Mutations in a minibinder against a NUDIX domain protein

A tryptophan on a β-strand is the landmark of this site on the target, a NUDIX domain protein from Eubacteriales. The binder is a helical chain of 64 residues. All structures and effects described here are computed, and none has been confirmed by experiment.

Target sequence: MELRDHQGLTAEEFLKSYDAGKFERPSVTVDTAIFTITGDDEVNQRNLSNRELQVLLIKRGGHPFLGQWALPGGFVNPAEDIDQAAVRELKEETNLDCSYMEQLYTWGEVNRDPRTRVISISYLALLDSTKFDIQAGDDAADAKWYTVKDTVLKKKKL

Starting binder sequence: MSEEEFEEKLRKLVRKFRRIFDKYRKEYGIDVDISDRQLYDLAAAIFFNPSGGNNDKFTFLLFD

The predicted pose of the binder on its target:
Amino acid sequence: MELRDHQGLTAEEFLKSYDAGKFERPSVTVDTAIFTITGDDEVNQRNLSNRELQVLLIKRGGHPFLGQWALPGGFVNPAEDIDQAAVRELKEETNLDCSYMEQLYTWGEVNRDPRTRVISISYLALLDSTKFDIQAGDDAADAKWYTVKDTVLKKKKL
Amino acid sequence: MSEEEFEEKLRKLVRKFRRIFDKYRKEYGIDVDISDRQLYDLAAAIFFNPSGGNNDKFTFLLFD
């Protein structure tokens, strides 16, 4: 005997008539912060000032945001898992095959994206840059490792 | 966002980065010491991340 709800519907009967298009839904994106640490590995514990943290950025080849550097990422397709979307977008934008990532944070503030309601899920990976080619010609490359500077992120009150 | 809210979110992200980097060291043999300053810069970069859309502030905050 199948379970029936208060209207007499089985799960199959309910789902057959369900109209998902009736409700507005936020867009979902993923992005991946891929970092590497460069410098002399022999002195990494003794002289941290020789180490540089780098992040992988892509230069967008089309609109919107043509020519701007951004984290690899994009919208999640309806038929894919969010982890799959992160791996796919990374491969599509940078040609990196990175199947191990950590989910870092979910950005869900209502007005976070000025264009529309977007929920974003950020991933993080830390890779050894000596195992990947860094593109030559900074402005000509689709992808590039950028050094994370020691900045004073005291953008206070502005 | 208030300065207190911003600092709290940064500390939360820094703790998560420490956990992730510790996991990387244990599981993959990558022995990297990353300063607290670098972790705060990384956390701030994530806050200004141009995820899915555009955020020019990300590239201006992190690079020359």

Initially, the binder's first helix lies along target Y100, E102, L104, Y105 and the tryptophan, W107. Its second helix reaches target F35, L53 and T151, and its C-terminal segment meets target L57 and Y146. Every mutation is in the binder, and each variant is compared with the baseline, the best design so far.

The first variant combines the loop mutations D31E and G52Q. Binder D31 has no consistent partner, and G52 grazes target R115. The calculation favors neither sequence. The binder repositions, with E31 just reaching target R51 and Q52 brushing target D31, R112 and S120, contacts probably too marginal to matter.

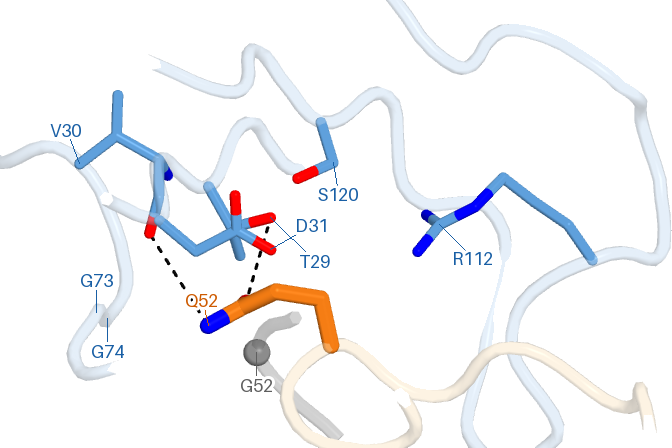
G52Q near target D31, R112 and S120, with the old side chain in gray, the new one in orange and target residues in blue. Only one of the repeated predictions is pictured each time, with dashes for its possible hydrogen bonds; a bond that most other predictions lack is treated as absent in the text.

F63Q replaces a ring near the C-terminus that rests against target Y146. Predicted affinity is essentially unchanged. In an altered binding position, the glutamine lightly touches target T151 and K154, suggesting that the aromatic contact is dispensable in this baseline.

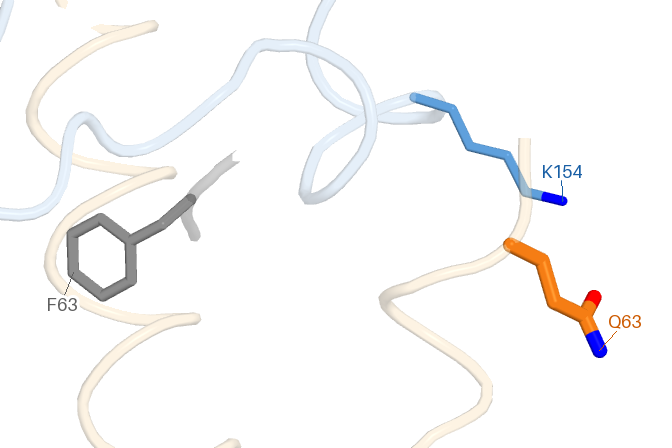
F63Q near target K154, with the old binder superimposed on the new pose.

E3Q, Y28F and R37M are tested together. Binder E3 is away from the interface, Y28 lies against target Y100, and R37 skims target D150 and L153. The result is neutral in the calculation. Q3 stays free, F28 leaves target Y100, and M37 keeps the faint contacts of the arginine. New packing of binder V32 with target R51 may offset the lost contact.

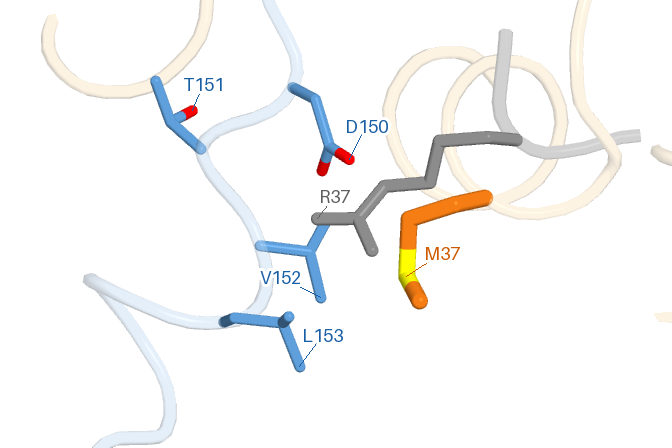
R37M beside target D150, T151, V152 and L153.

Another variant carries I30V, F47V and F63N, at positions that respectively graze target L126, cover target W107 and contact target Y146. No gain or loss is predicted. The binder moves, V30 meets target I37, and N63 has no partner. V47 still reaches target W107, so a smaller nonpolar side chain appears able to serve there.

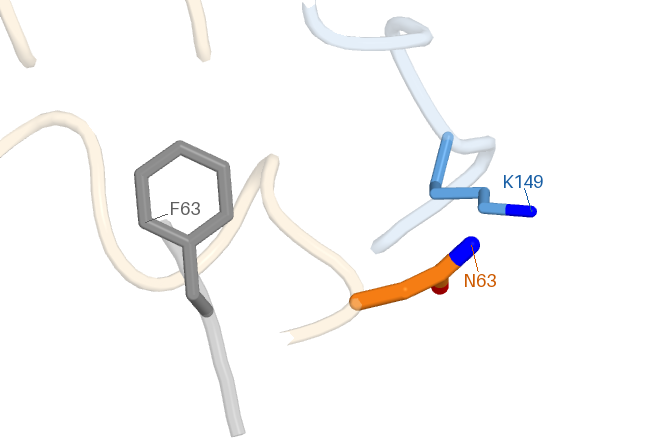
F63N near target K149, with the old binder superimposed on the new pose.

D31E and D33E lengthen two acidic loop residues, of which only D33 approaches the target, at L48. The complex is predicted to be about as stable as before. Neither glutamate finds a lasting partner, probably because both face solvent.

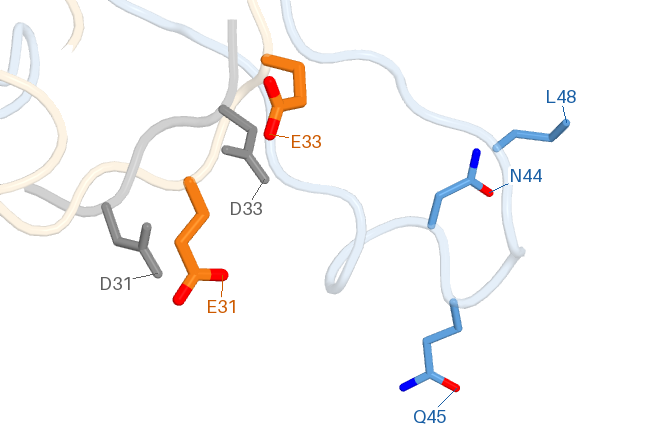
D31E and D33E near target N44, Q45 and L48.

D33E is then made alone, again altering the residue that brushes target L48. The calculation is indifferent to it. E33 loses that faint contact while binder V32 settles against target R51, and the length of this acid seems unimportant.

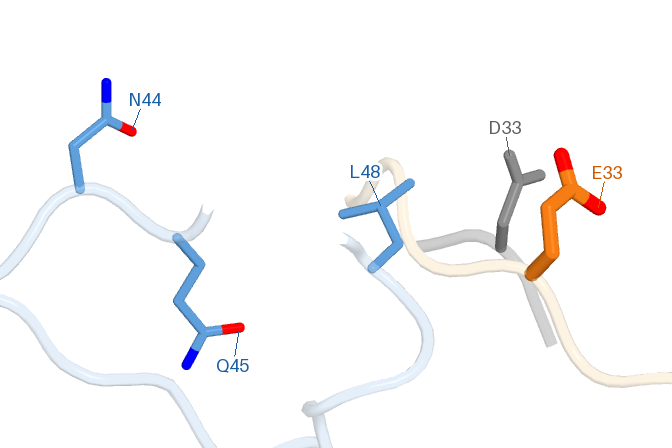
D33E near target N44, Q45 and L48.

Y28K removes the ring at the end of the first helix that lies against target Y100. Affinity is expected to stay about the same. The lysine forms a salt bridge with target D128 in a shifted complex. Exposed ion pairs compete with water, which may explain why this one brings no net benefit.

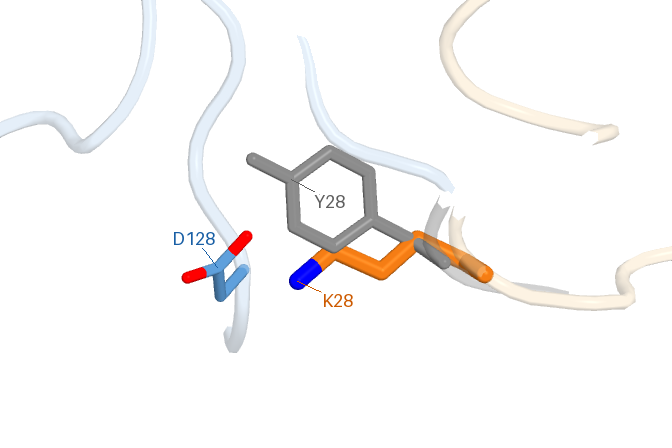
Y28K beside target D128, with the old binder superimposed on the new pose.

D56E extends a third-helix residue that only skims target Q68. Its predicted effect is negligible. The glutamate makes no persistent contact, consistent with a peripheral position.

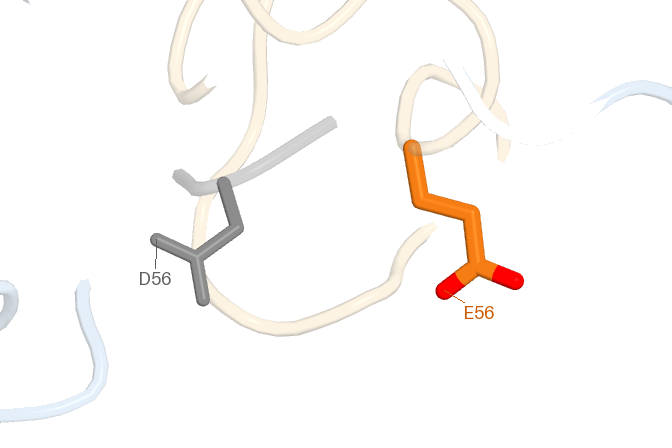
D56E, with the old binder superimposed on the new pose and no target residue close enough to be drawn.

I20F enlarges a first-helix residue that lies against target E102. This mutation is predicted to stabilize the complex and enters the baseline. The ring spans target Y100, E102, L124, A125 and L126, and the binder adjusts, with neighboring F21 giving up target L126. The likely reason for the gain is that a broad, flat side chain buries more of this largely nonpolar patch than isoleucine can.

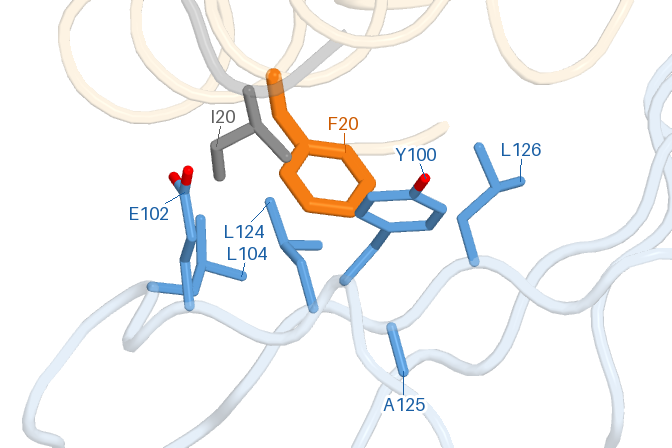
I20F among target Y100, E102, L104, L124, A125 and L126.

N49D puts a charge on a second-helix residue that contacts target A70 and L71 and hydrogen bonds to the L71 backbone. The calculation shows no clear preference. The aspartate loses these interactions, and the contacts do not explain why that costs so little.

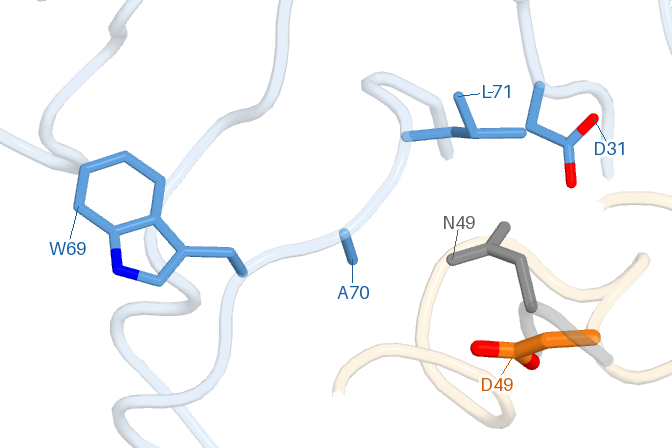
N49D near target D31, W69, A70 and L71.

K12E is paired with R37N. Binder K12 has no regular partner, while R37 now hydrogen bonds to the backbone of target D150. The pair yields a predicted gain, and both mutations are carried forward. E12 just reaches target Y105, and N37 only grazes target D150. These light contacts do not account for the result, and neither mutation can be credited alone.

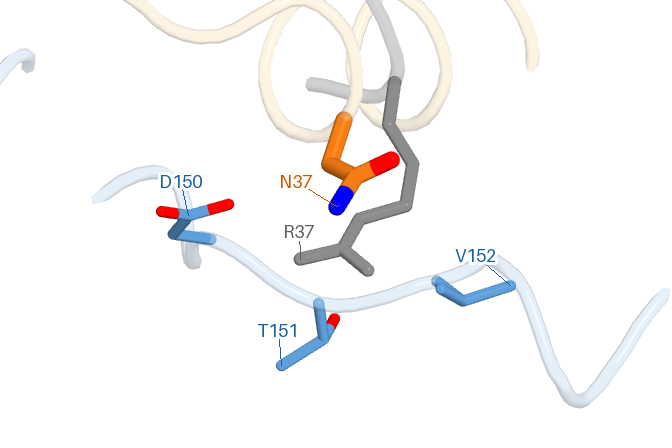
R37N beside target D150, T151 and V152.

K9I changes a first-helix lysine that lies along target Y105 and hydrogen bonds to it. The substitution is expected to enhance affinity and joins the baseline. Isoleucine contacts both target Y105 and W107, while binder P50 gains packing with target A70. A branched hydrocarbon probably suits the two aromatic rings better than a flexible, charged side chain does.

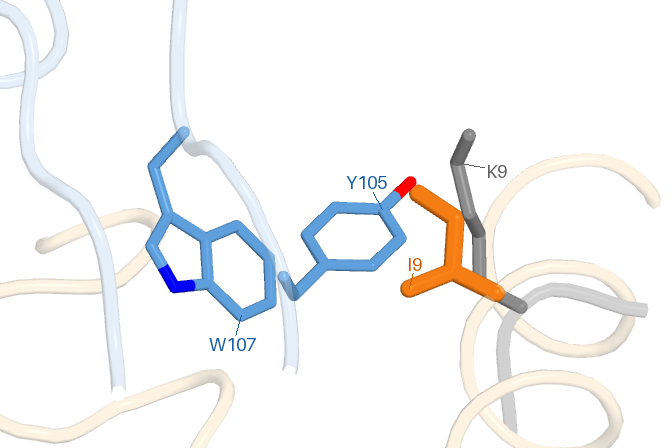
K9I against target Y105 and W107.

F20L, Q38K and F63S come together. Binder F20 covers the patch around target Y100 and L124, Q38 contacts target V148 and D150 and hydrogen bonds to the V148 backbone, and F63 now rests on target V55, L57 and Y146. This variant is strongly disfavored by the calculation and is discarded. L20 retains only target L124, K38 loses the hydrogen bond, and S63 moves to target T147 and K149. Reduced nonpolar burial is a plausible cause, although the mutations cannot be separated and polar residues at position 63 are tolerated in the starting design.

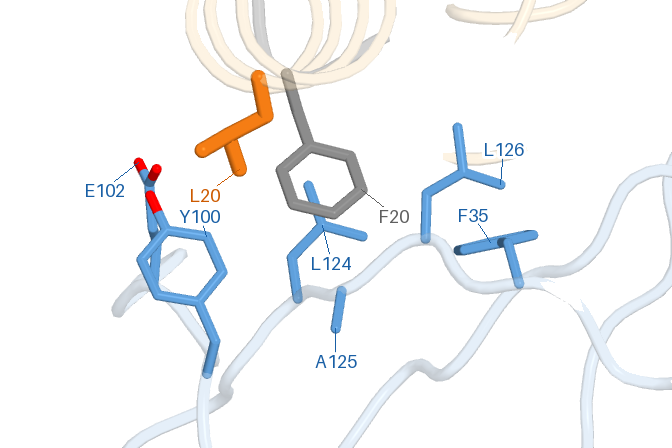
F20L among target F35, Y100, E102, L124, A125 and L126.

K57Q neutralizes a third-helix lysine with no stable target partner. Predicted stability hardly moves. The glutamine is equally unengaged, suggesting that the charge contributes little.

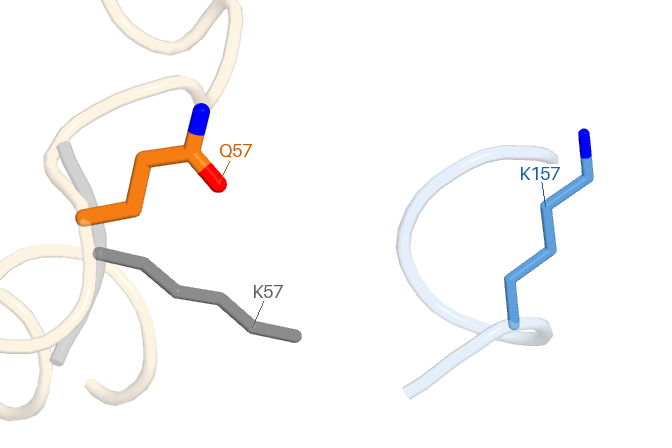
K57Q near target K157.

K57A trims the same unpartnered lysine to a methyl group. The calculation again registers no real difference. Alanine also makes no contact, so side-chain length appears unimportant here as well.

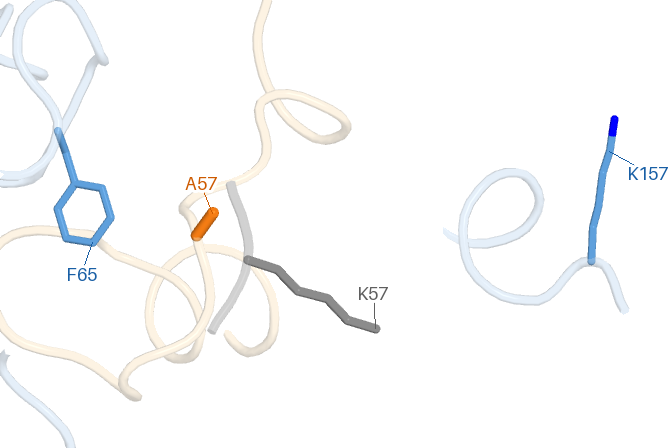
K57A near target F65 and K157.

D41S shortens a second-helix residue that hydrogen bonds to target T151 and lies against target L153. Expected affinity remains level. Serine only brushes target K149, T151 and L153. The lost hydrogen bonds may be worth little more than those the aspartate would make with water.

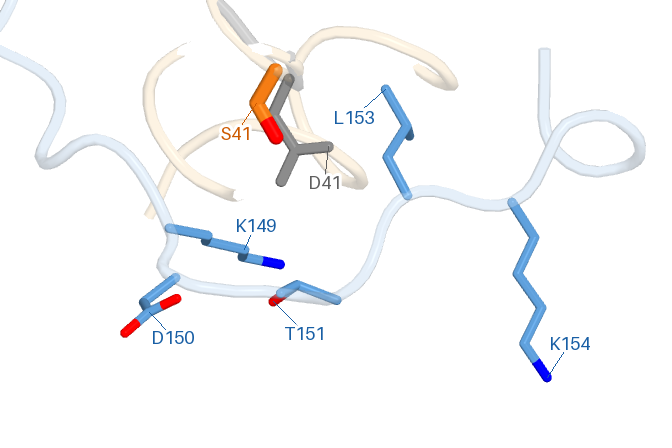
D41S beside target K149, D150, T151, L153 and K154.

I30M alters a loop residue that skims target R51. It is neither favored nor disfavored by the calculation. Methionine lightly touches target I37, R51 and L126, apparently without burying much surface.

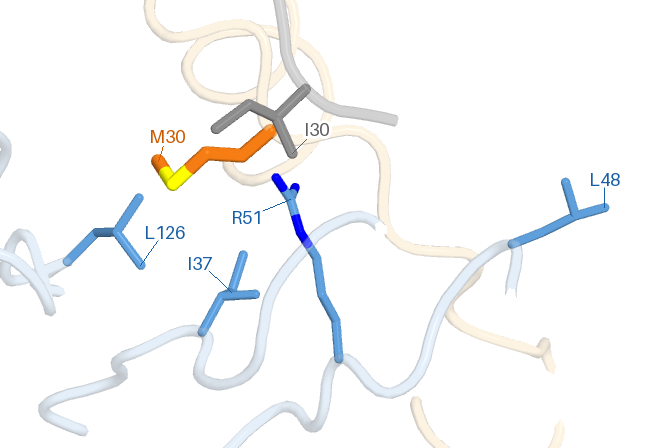
I30M near target I37, L48, R51 and L126.

F17T, P50N and L62F are introduced together. Binder F17 sits against target L104 and L124, P50 contacts target F65 and A70, and L62 has no steady partner. The combination is favored by the calculation and becomes the baseline. In the rearranged complex, N50 hydrogen bonds to target D31, S120 and S122, lies against target W107 and makes a backbone hydrogen bond with target R112. F62 occupies the target V55, L57 and Y146 patch previously held by binder F63, while T17 only grazes the two leucines. The polar network and the new ring placement could each outweigh the packing lost at position 17, but no variant isolates them.

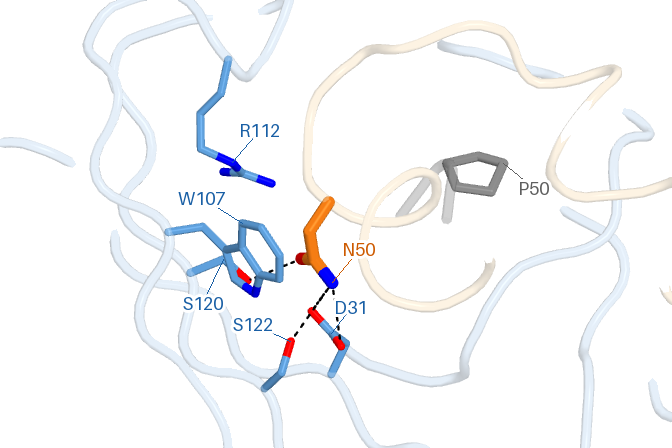
P50N among target D31, W107, R112, S120 and S122, with the old binder superimposed on the new pose.

This design is the best overall, carrying K9I, K12E, F17T, I20F, R37N, P50N and L62F. Its interface is modelled with confidence and shows a large predicted gain over the start.

Final binder sequence: MSEEEFEEILRELVRKTRRFFDKYRKEYGIDVDISDNQLYDLAAAIFFNNSGGNNDKFTFLFFD

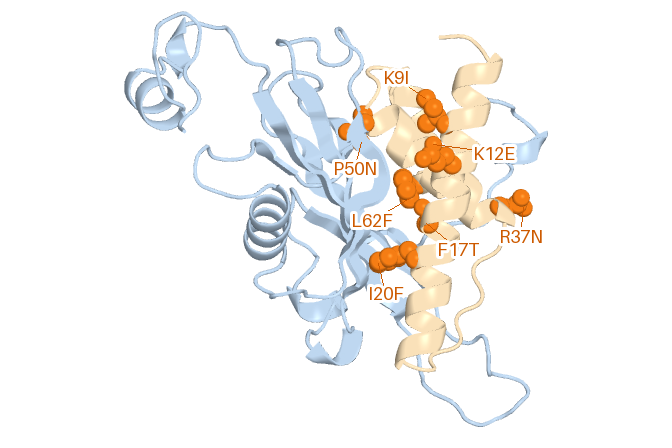
The final complex, with the target in pale blue, the binder in pale orange and side chains that differ from the start as orange spheres.

The predictions favor nonpolar coverage of the target's strands by the first helix. The clearest preferences, each from a single mutation, are a phenylalanine at binder position 20 over target Y100, L124 and L126, and an isoleucine at position 9 against target Y105 and W107. Binder L13, F21, L42, I46 and F47 extend this hydrophobic face. Less direct evidence supports an aromatic ring at position 62 for target V55, L57 and Y146, an amide at position 50 for target D31, S120 and S122, a glutamine at position 38 for the target V148 backbone, and E12 together with N37.

The calculations offer little reward for lengthening peripheral acids, adding an exposed salt bridge or varying binder positions 30, 41 and 57. The change they advise against is shrinking F20 while also giving up the Q38 hydrogen bond and the ring that faces target Y146.